Designing a minibinder against a Neisseriaceae GIY-YIG nuclease family protein

The target was a GIY-YIG nuclease family protein from Neisseriaceae. Its binding site combined one face of a helix with a neighboring strand, forming a largely hydrophobic patch with polar edges.

Target sequence: MSYENILLAVDTLVRSPAVDYYLIGITRDVKGRRASYNSKAIGCKLFYILETDLDADSAIEMEERLFNEVTSNKQRLLYKKYNTLKRDNSHRASFGGRKGEDSNYSVYMAVWVKED

Starting minibinder, 93 residues: MSKEEEVEEIIDDVFDSVMNVFKLFLSNQASAKTLFFHIDFIVQYARNEIKKHFQNDFLSNKEIDELVAKLLKRLLKNEEFKKAFKEALKKFL

Predicted structure:
Amino acid sequence: MSYENILLAVDTLVRSPAVDYYLIGITRDVKGRRASYNSKAIGCKLFYILETDLDADSAIEMEERLFNEVTSNKQRLLYKKYNTLKRDNSHRASFGGRKGEDSNYSVYMAVWVKED
Amino acid sequence: MSKEEEVEEIIDDVFDSVMNVFKLFLSNQASAKTLFFHIDFIVQYARNEIKKHFQNDFLSNKEIDELVAKLLKRLLKNEEFKKAFKEALKKFL
């Protein structure tokens, strides 16, 4: 899926009034990361895989590109609904110090929706 | 290539894009709320994708809605989409 189509999907999701907030990250372990977000303590019900089979450098680049885009304009819902602890941080938040030769990274979007 | 053929090629490309998004997002959990949310998402994604492809043509909302309806008609006939939709519905009923 092209970057432009990924960004369109993110923007379309975020515009939904059912979406409270979201964040974007990378992982080598989709199952574990999804389960962690869906725990009762975190309560994230939706977890989308935006891209798969990336090497570490490509995953980091994609995450950074998406983060910079969705936080680029404070007037957009993309910014307003992004995790408030991370959206104003110039640092990358989701990956530090890990590098791998494997093409097993995924880019994900965790989405909190209004439940009751 | 005629204008009608150009539009059909764009709709083919949009259909493929929607199917890719649908497949990735339907791997999520199914529930009554998430099923309707994903249906609404599919419609909104298709509408936004069509707007992007035709952004220089100044299409009216009616013209966009007609193209979205054409796309949705194709989706409802697609066996892969129908199978995934039926499987999601089983978790309601």

The target's helix presented Asn5, Leu8, Ala9, Thr12 and Leu13, and its strand contributed Leu46 through Leu50. The binder met them with two helices and a connecting loop. All structures and binding effects here were computed, and none was measured in an experiment. Each variant was made from the best design so far, called the parent sequence, and compared with it.

1. F25V/N28W changed binder Phe25, which lay against target Ala9, Leu13, Tyr48 and Leu50, and binder Asn28, which touched target Leu46 and Phe47 and hydrogen-bonded to the latter's backbone. The pair was flagged as probably binding far more loosely than the parent sequence. No reliable complex emerged. Valine may have left a cavity, or tryptophan may have crowded the strand.

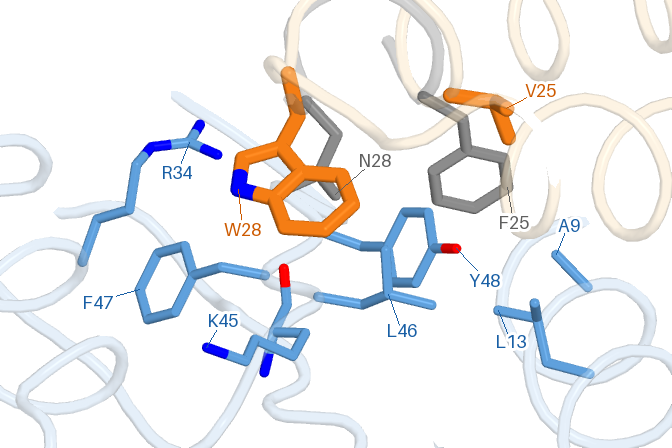
F25V/N28W overlaid on the parent's pose near target Leu13, Phe47 and Tyr48, with old side chains in gray, new ones in orange and target residues in blue. Dashes in these pictures mark polar contacts in a single prediction; the text follows the consensus of the predictions, so the two can differ.

2. F25Q/Y45E replaced the same Phe25 along with binder Tyr45, which covered target Leu8 and Ala9. Per the model, recognition of the target was probably severely impaired. The binder could not be placed with confidence. Both substitutions put polar groups against hydrophobic surface, a plausible cost, though their effects were not separated.

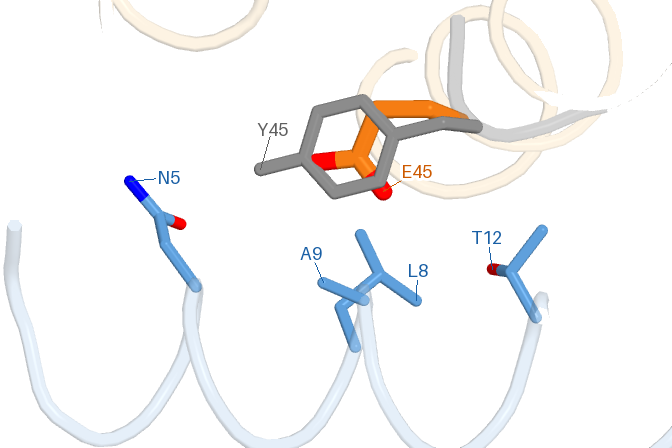
Y45E overlaid on the parent's pose beside target Leu8 and Ala9.

3. F25L/Y45W put a smaller hydrophobic residue in binder Phe25's place by target Leu13 and Tyr48, and a larger ring in binder Tyr45's place by target Leu8. The predicted binding verdict was much worse. There was no dependable structure to inspect, but hydrophobic character alone seemed insufficient at one or both positions.

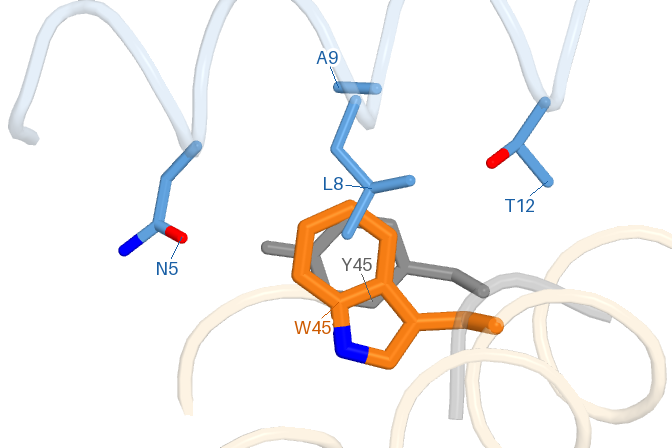
Y45W with target Asn5, Leu8, Ala9 and Thr12.

4. F37Y added a hydroxyl to binder Phe37, which sat among target Leu13, Ser16, Ala18, Val19 and Leu46. The prediction pointed to far looser binding than the parent sequence's, and the docking became uncertain. Burying a hydroxyl without a hydrogen-bond partner is costly, which may have mattered in this mostly nonpolar pocket.

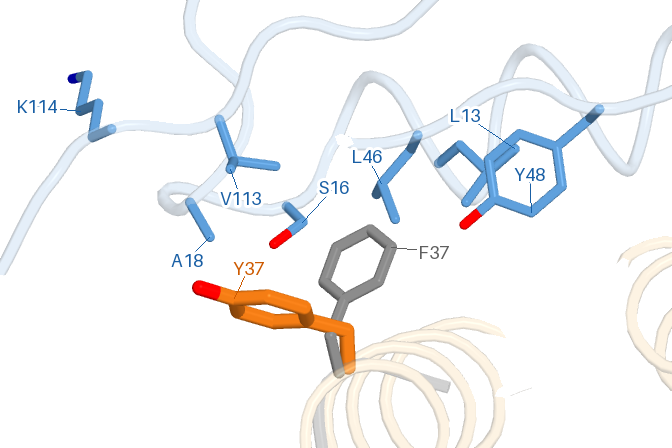
F37Y with target Leu13, Ser16, Ala18 and Leu46.

5. Y45F removed the hydroxyl from binder Tyr45, on the second helix opposite target Leu8 and Ala9. According to the model, recognition probably suffered greatly, and no trustworthy arrangement was found. The tyrosine had shown no hydrogen bond to the target, so its contacts did not explain this sensitivity.

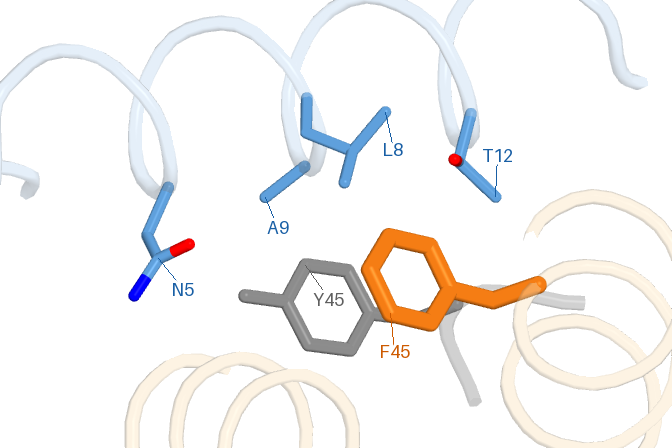
Y45F beside target Leu8, Ala9 and Thr12.

6. S17M/H38F replaced binder Ser17, hydrogen-bonded to target Asn5, and binder His38, which both leaned on and hydrogen-bonded to target Tyr48. Computed binding worsened sharply, with no well-defined complex. Neither new side chain could readily reproduce the old hydrogen bond, so either loss might have contributed.

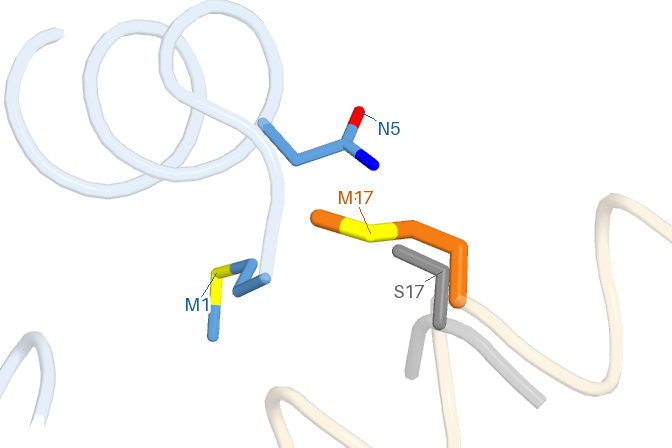
S17M with target Met1 and Asn5.

7. N28A/Y45F trimmed binder Asn28, next to target Leu46 and Phe47, and again removed the hydroxyl from binder Tyr45, next to target Leu8 and Ala9. This variant was flagged as likely to bind far more loosely, and its placement was unreliable. Because Y45F alone had fared similarly, the result said little about the alanine.

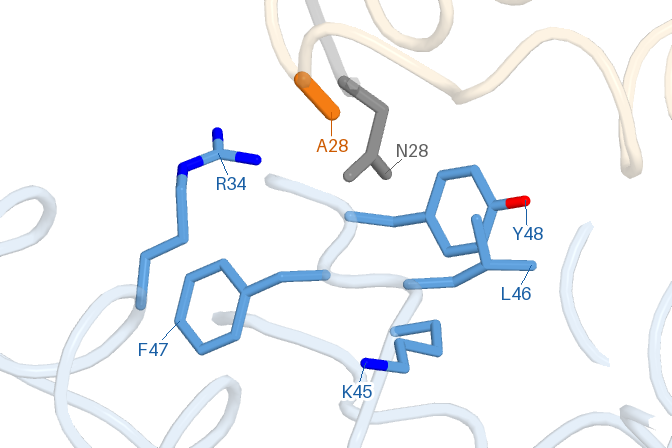
N28A overlaid on the parent's pose near target Leu46, Phe47 and Tyr48.

8. E49F exchanged binder Glu49, which rested against target Leu8, for an aromatic residue. Per the model, this probably enhanced recognition of the target. Phe49 kept the Leu8 contact, and farther away the backbone of binder Ser27 gained a hydrogen bond to target Arg34. A nonpolar ring was presumably a better neighbor for leucine than a carboxylate. E49F was carried forward.

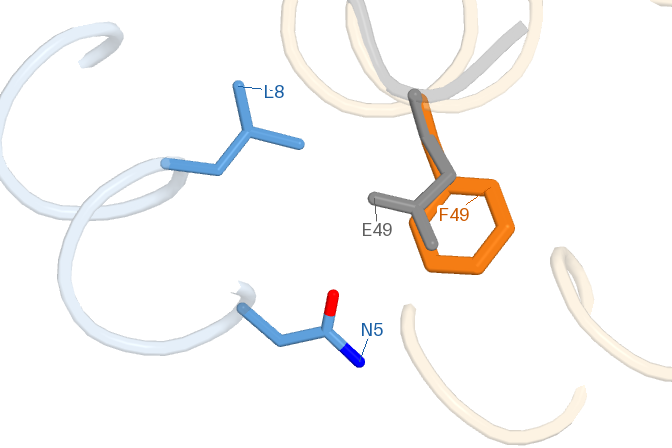
E49F with target Asn5 and Leu8.

9. Y45V shortened binder Tyr45, still over target Leu8 and Ala9, to a small branched residue. The predicted verdict was much worse binding than with the new parent sequence. No convincing complex formed. Valine may have lacked the reach to cover this surface, and it also tends to be unfavorable in helices.

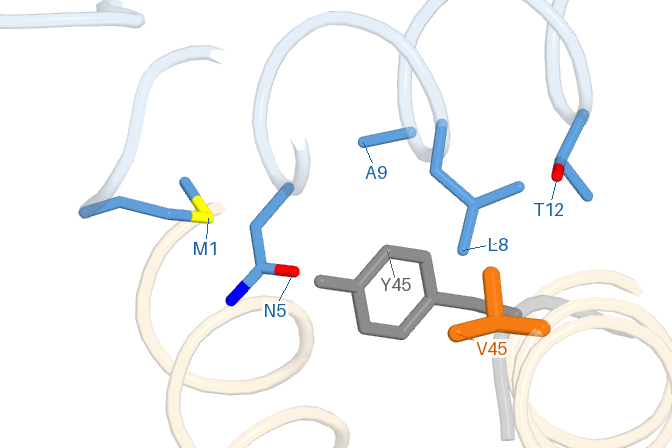
Y45V with target Asn5, Leu8, Ala9 and Thr12.

10. F37R put a positive charge in place of binder Phe37, in the pocket lined by target Leu13, Ser16, Ala18, Val19 and Leu46. Binding was predicted to be far looser. Arg37 gave up those contacts for a salt bridge with target Asp116, which binder Lys33 now also touched. The charge pair apparently could not repay the lost packing. Together with F37Y, this suggested a preference for a fully nonpolar side chain.

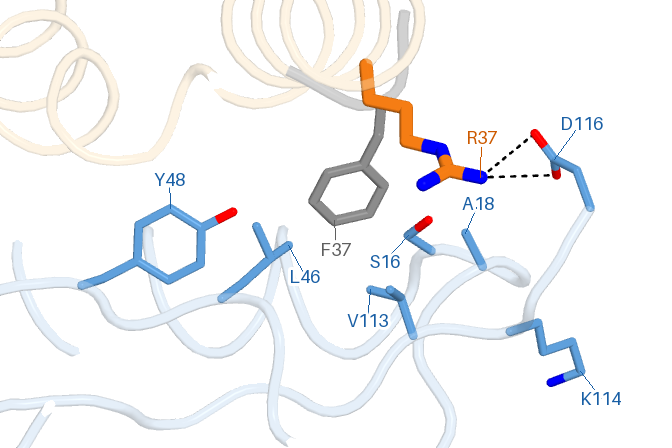
F37R with target Ser16, Ala18, Leu46 and Asp116.

11. F41M swapped binder Phe41, which contacted target Ala9, Thr12 and Leu13, for methionine. The model indicated that recognition probably improved. Met41 retained Thr12 and Leu13 and traded Ala9 for target Ser16, while binder Lys33 picked up a contact with target Asp116. A flexible chain may have followed the helix surface more easily than a rigid ring. F41M joined E49F in the parent sequence.

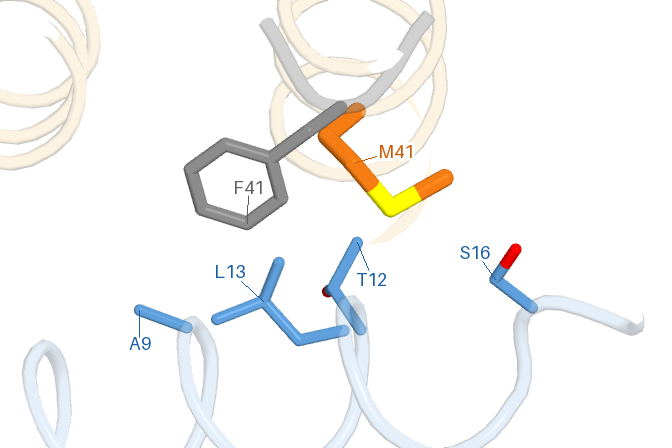
F41M with target Ala9, Thr12, Leu13 and Ser16.

12. L24M altered binder Leu24, a first-helix residue touching target Tyr48. Predicted binding held about steady. Met24 touched the same tyrosine, binder Ser17 recovered a hydrogen bond to target Asn5 that had lapsed, and binder Phe37 lost contact with target Val19. Either hydrophobic side chain seemed adequate here, and the parent sequence kept leucine.

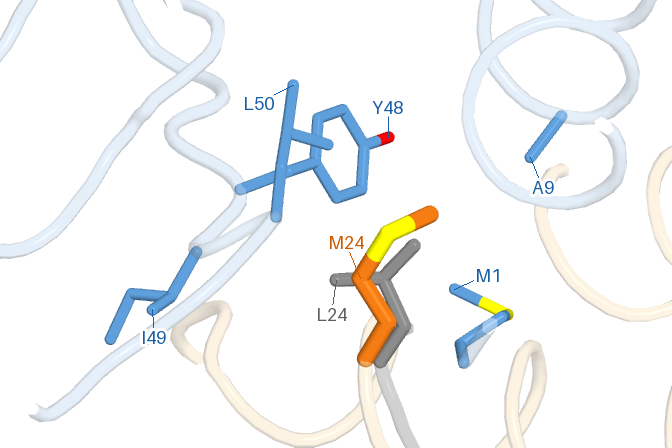
L24M with target Met1, Tyr48 and Leu50.

13. S27T/N28A changed binder Ser27, by then only grazing target Arg34 and Phe47, and binder Asn28, which touched target Leu46 and Tyr48 and hydrogen-bonded to Arg34 and the Phe47 backbone. The prediction flagged probably tighter binding. Thr27 lay against target Ile49 and hydrogen-bonded to its backbone, while its own backbone bonded to Arg34. Ala28 nestled against Leu46, Phe47 and Tyr48. Binder Ser17, Val21 and Leu24 gained contacts with target Asn5, Ala9 and Met1, respectively, while binder Lys33 and Phe37 lost their packing against target Asp116 and Val19. The pair may have seated the binder more snugly on the strand, though neither substitution could be credited alone. Both were kept.

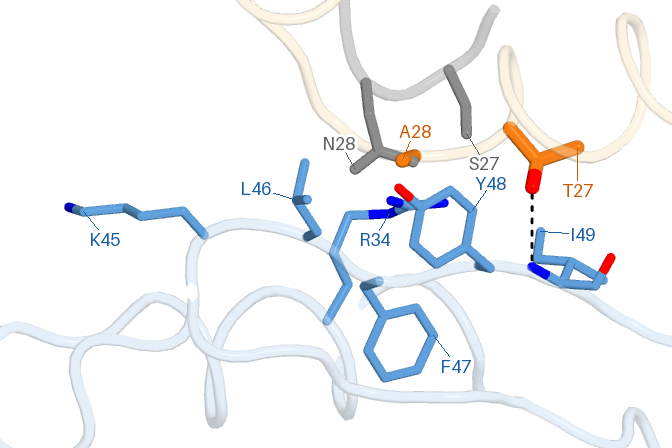
S27T/N28A with target Arg34, Leu46, Phe47, Tyr48 and Ile49.

14. Y45F was tried in this updated parent sequence, where binder Tyr45 still met target Leu8 and Ala9. Per the model, it probably impaired recognition, though less drastically than before. Phe45 touched the same two residues, so the contacts again left the preference for tyrosine unexplained.

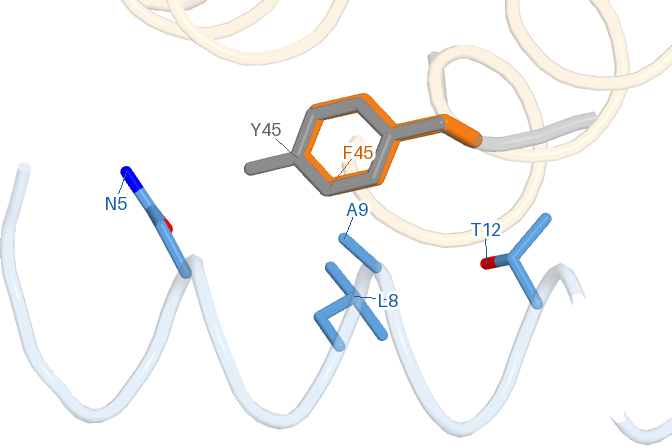
Y45F with target Asn5, Leu8, Ala9 and Thr12.

15. M41F restored the original ring at binder Met41, which lay along target Thr12, Leu13 and Ser16. The computed verdict was much worse binding. Phe41 touched target Ala9 in place of Ser16, and binder Phe37 regained target Val19. However, binder Ser17, Val21 and Leu24 lost their respective contacts with target Asn5, Ala9 and Tyr48. The bulkier ring may have nudged the binder's first helix away, consistent with the earlier preference for methionine.

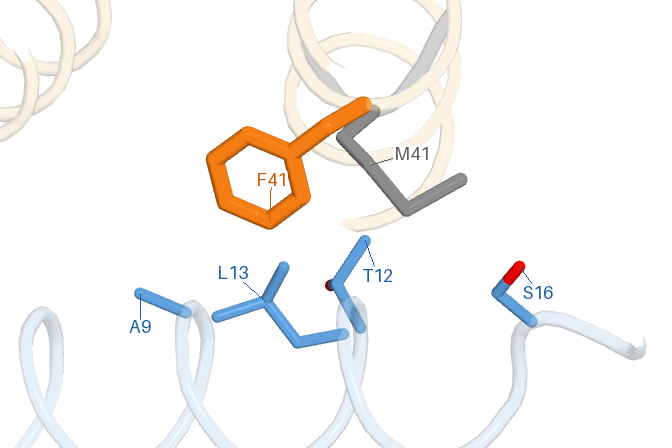
M41F with target Ala9, Thr12, Leu13 and Ser16.

16. H38V replaced binder His38, whose ring rested on target Tyr48 and shared a hydrogen bond with it. The variant was flagged as probably far looser than the parent sequence, and the model settled on no reliable arrangement. Valine offered neither a ring nor a polar group. The phenylalanine tried earlier also lacked a polar group, hinting that the hydrogen bond mattered, although that variant carried a second substitution.

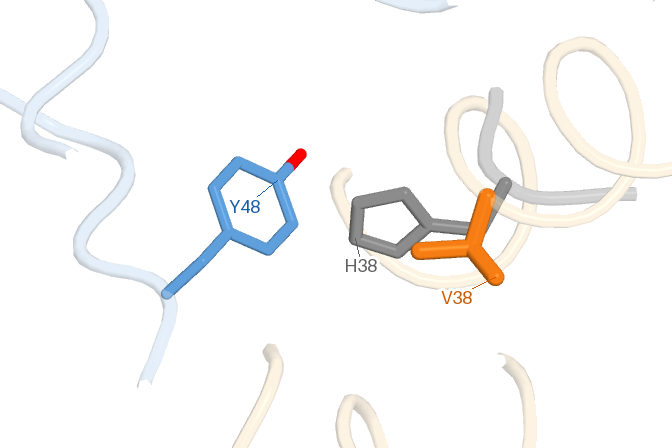
H38V overlaid on the parent's pose beside target Tyr48.

The best design was variant 13, carrying S27T/N28A/F41M/E49F. It was predicted to bind far better than the starting design, with a confidently modelled interface.

Final sequence: MSKEEEVEEIIDDVFDSVMNVFKLFLTAQASAKTLFFHIDMIVQYARNFIKKHFQNDFLSNKEIDELVAKLLKRLLKNEEFKKAFKEALKKFL

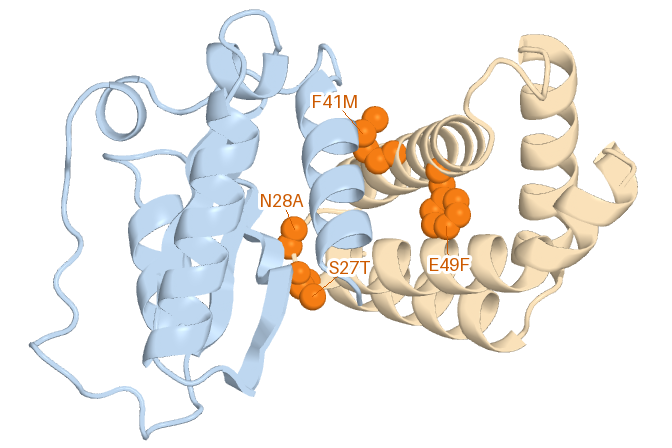
The final complex, with the target in pale blue, the binder in pale orange and the side chains of S27T/N28A/F41M/E49F as orange spheres.

The predictions favored a closely fitted hydrophobic center, with binder Phe25 against target Leu13 and Tyr48, and binder Phe37 against target Leu13, Ser16 and Leu46. Along the target's helix, they preferred a flexible methionine at binder position 41, tyrosine specifically at 45, and phenylalanine over glutamate at 49, the last two covering target Leu8. At the strand, they favored binder Thr27 and a small Ala28 as a pair, while position 24 accepted leucine or methionine.

Polar contacts framed this center. Binder His38 bonded to target Tyr48 and appeared worth preserving. Binder Ser17 and Asn48 hydrogen-bonded to target Asn5 and Thr12, and binder Lys33 formed a salt bridge with target Asp116, though none of these three was tested alone. The changes to avoid in the binder, by these predictions, were a hydroxyl or positive charge at 37, a return to phenylalanine at 41, and replacement of His38 or Tyr45. Replacing Phe25 also looked risky, although it was only ever changed alongside another residue.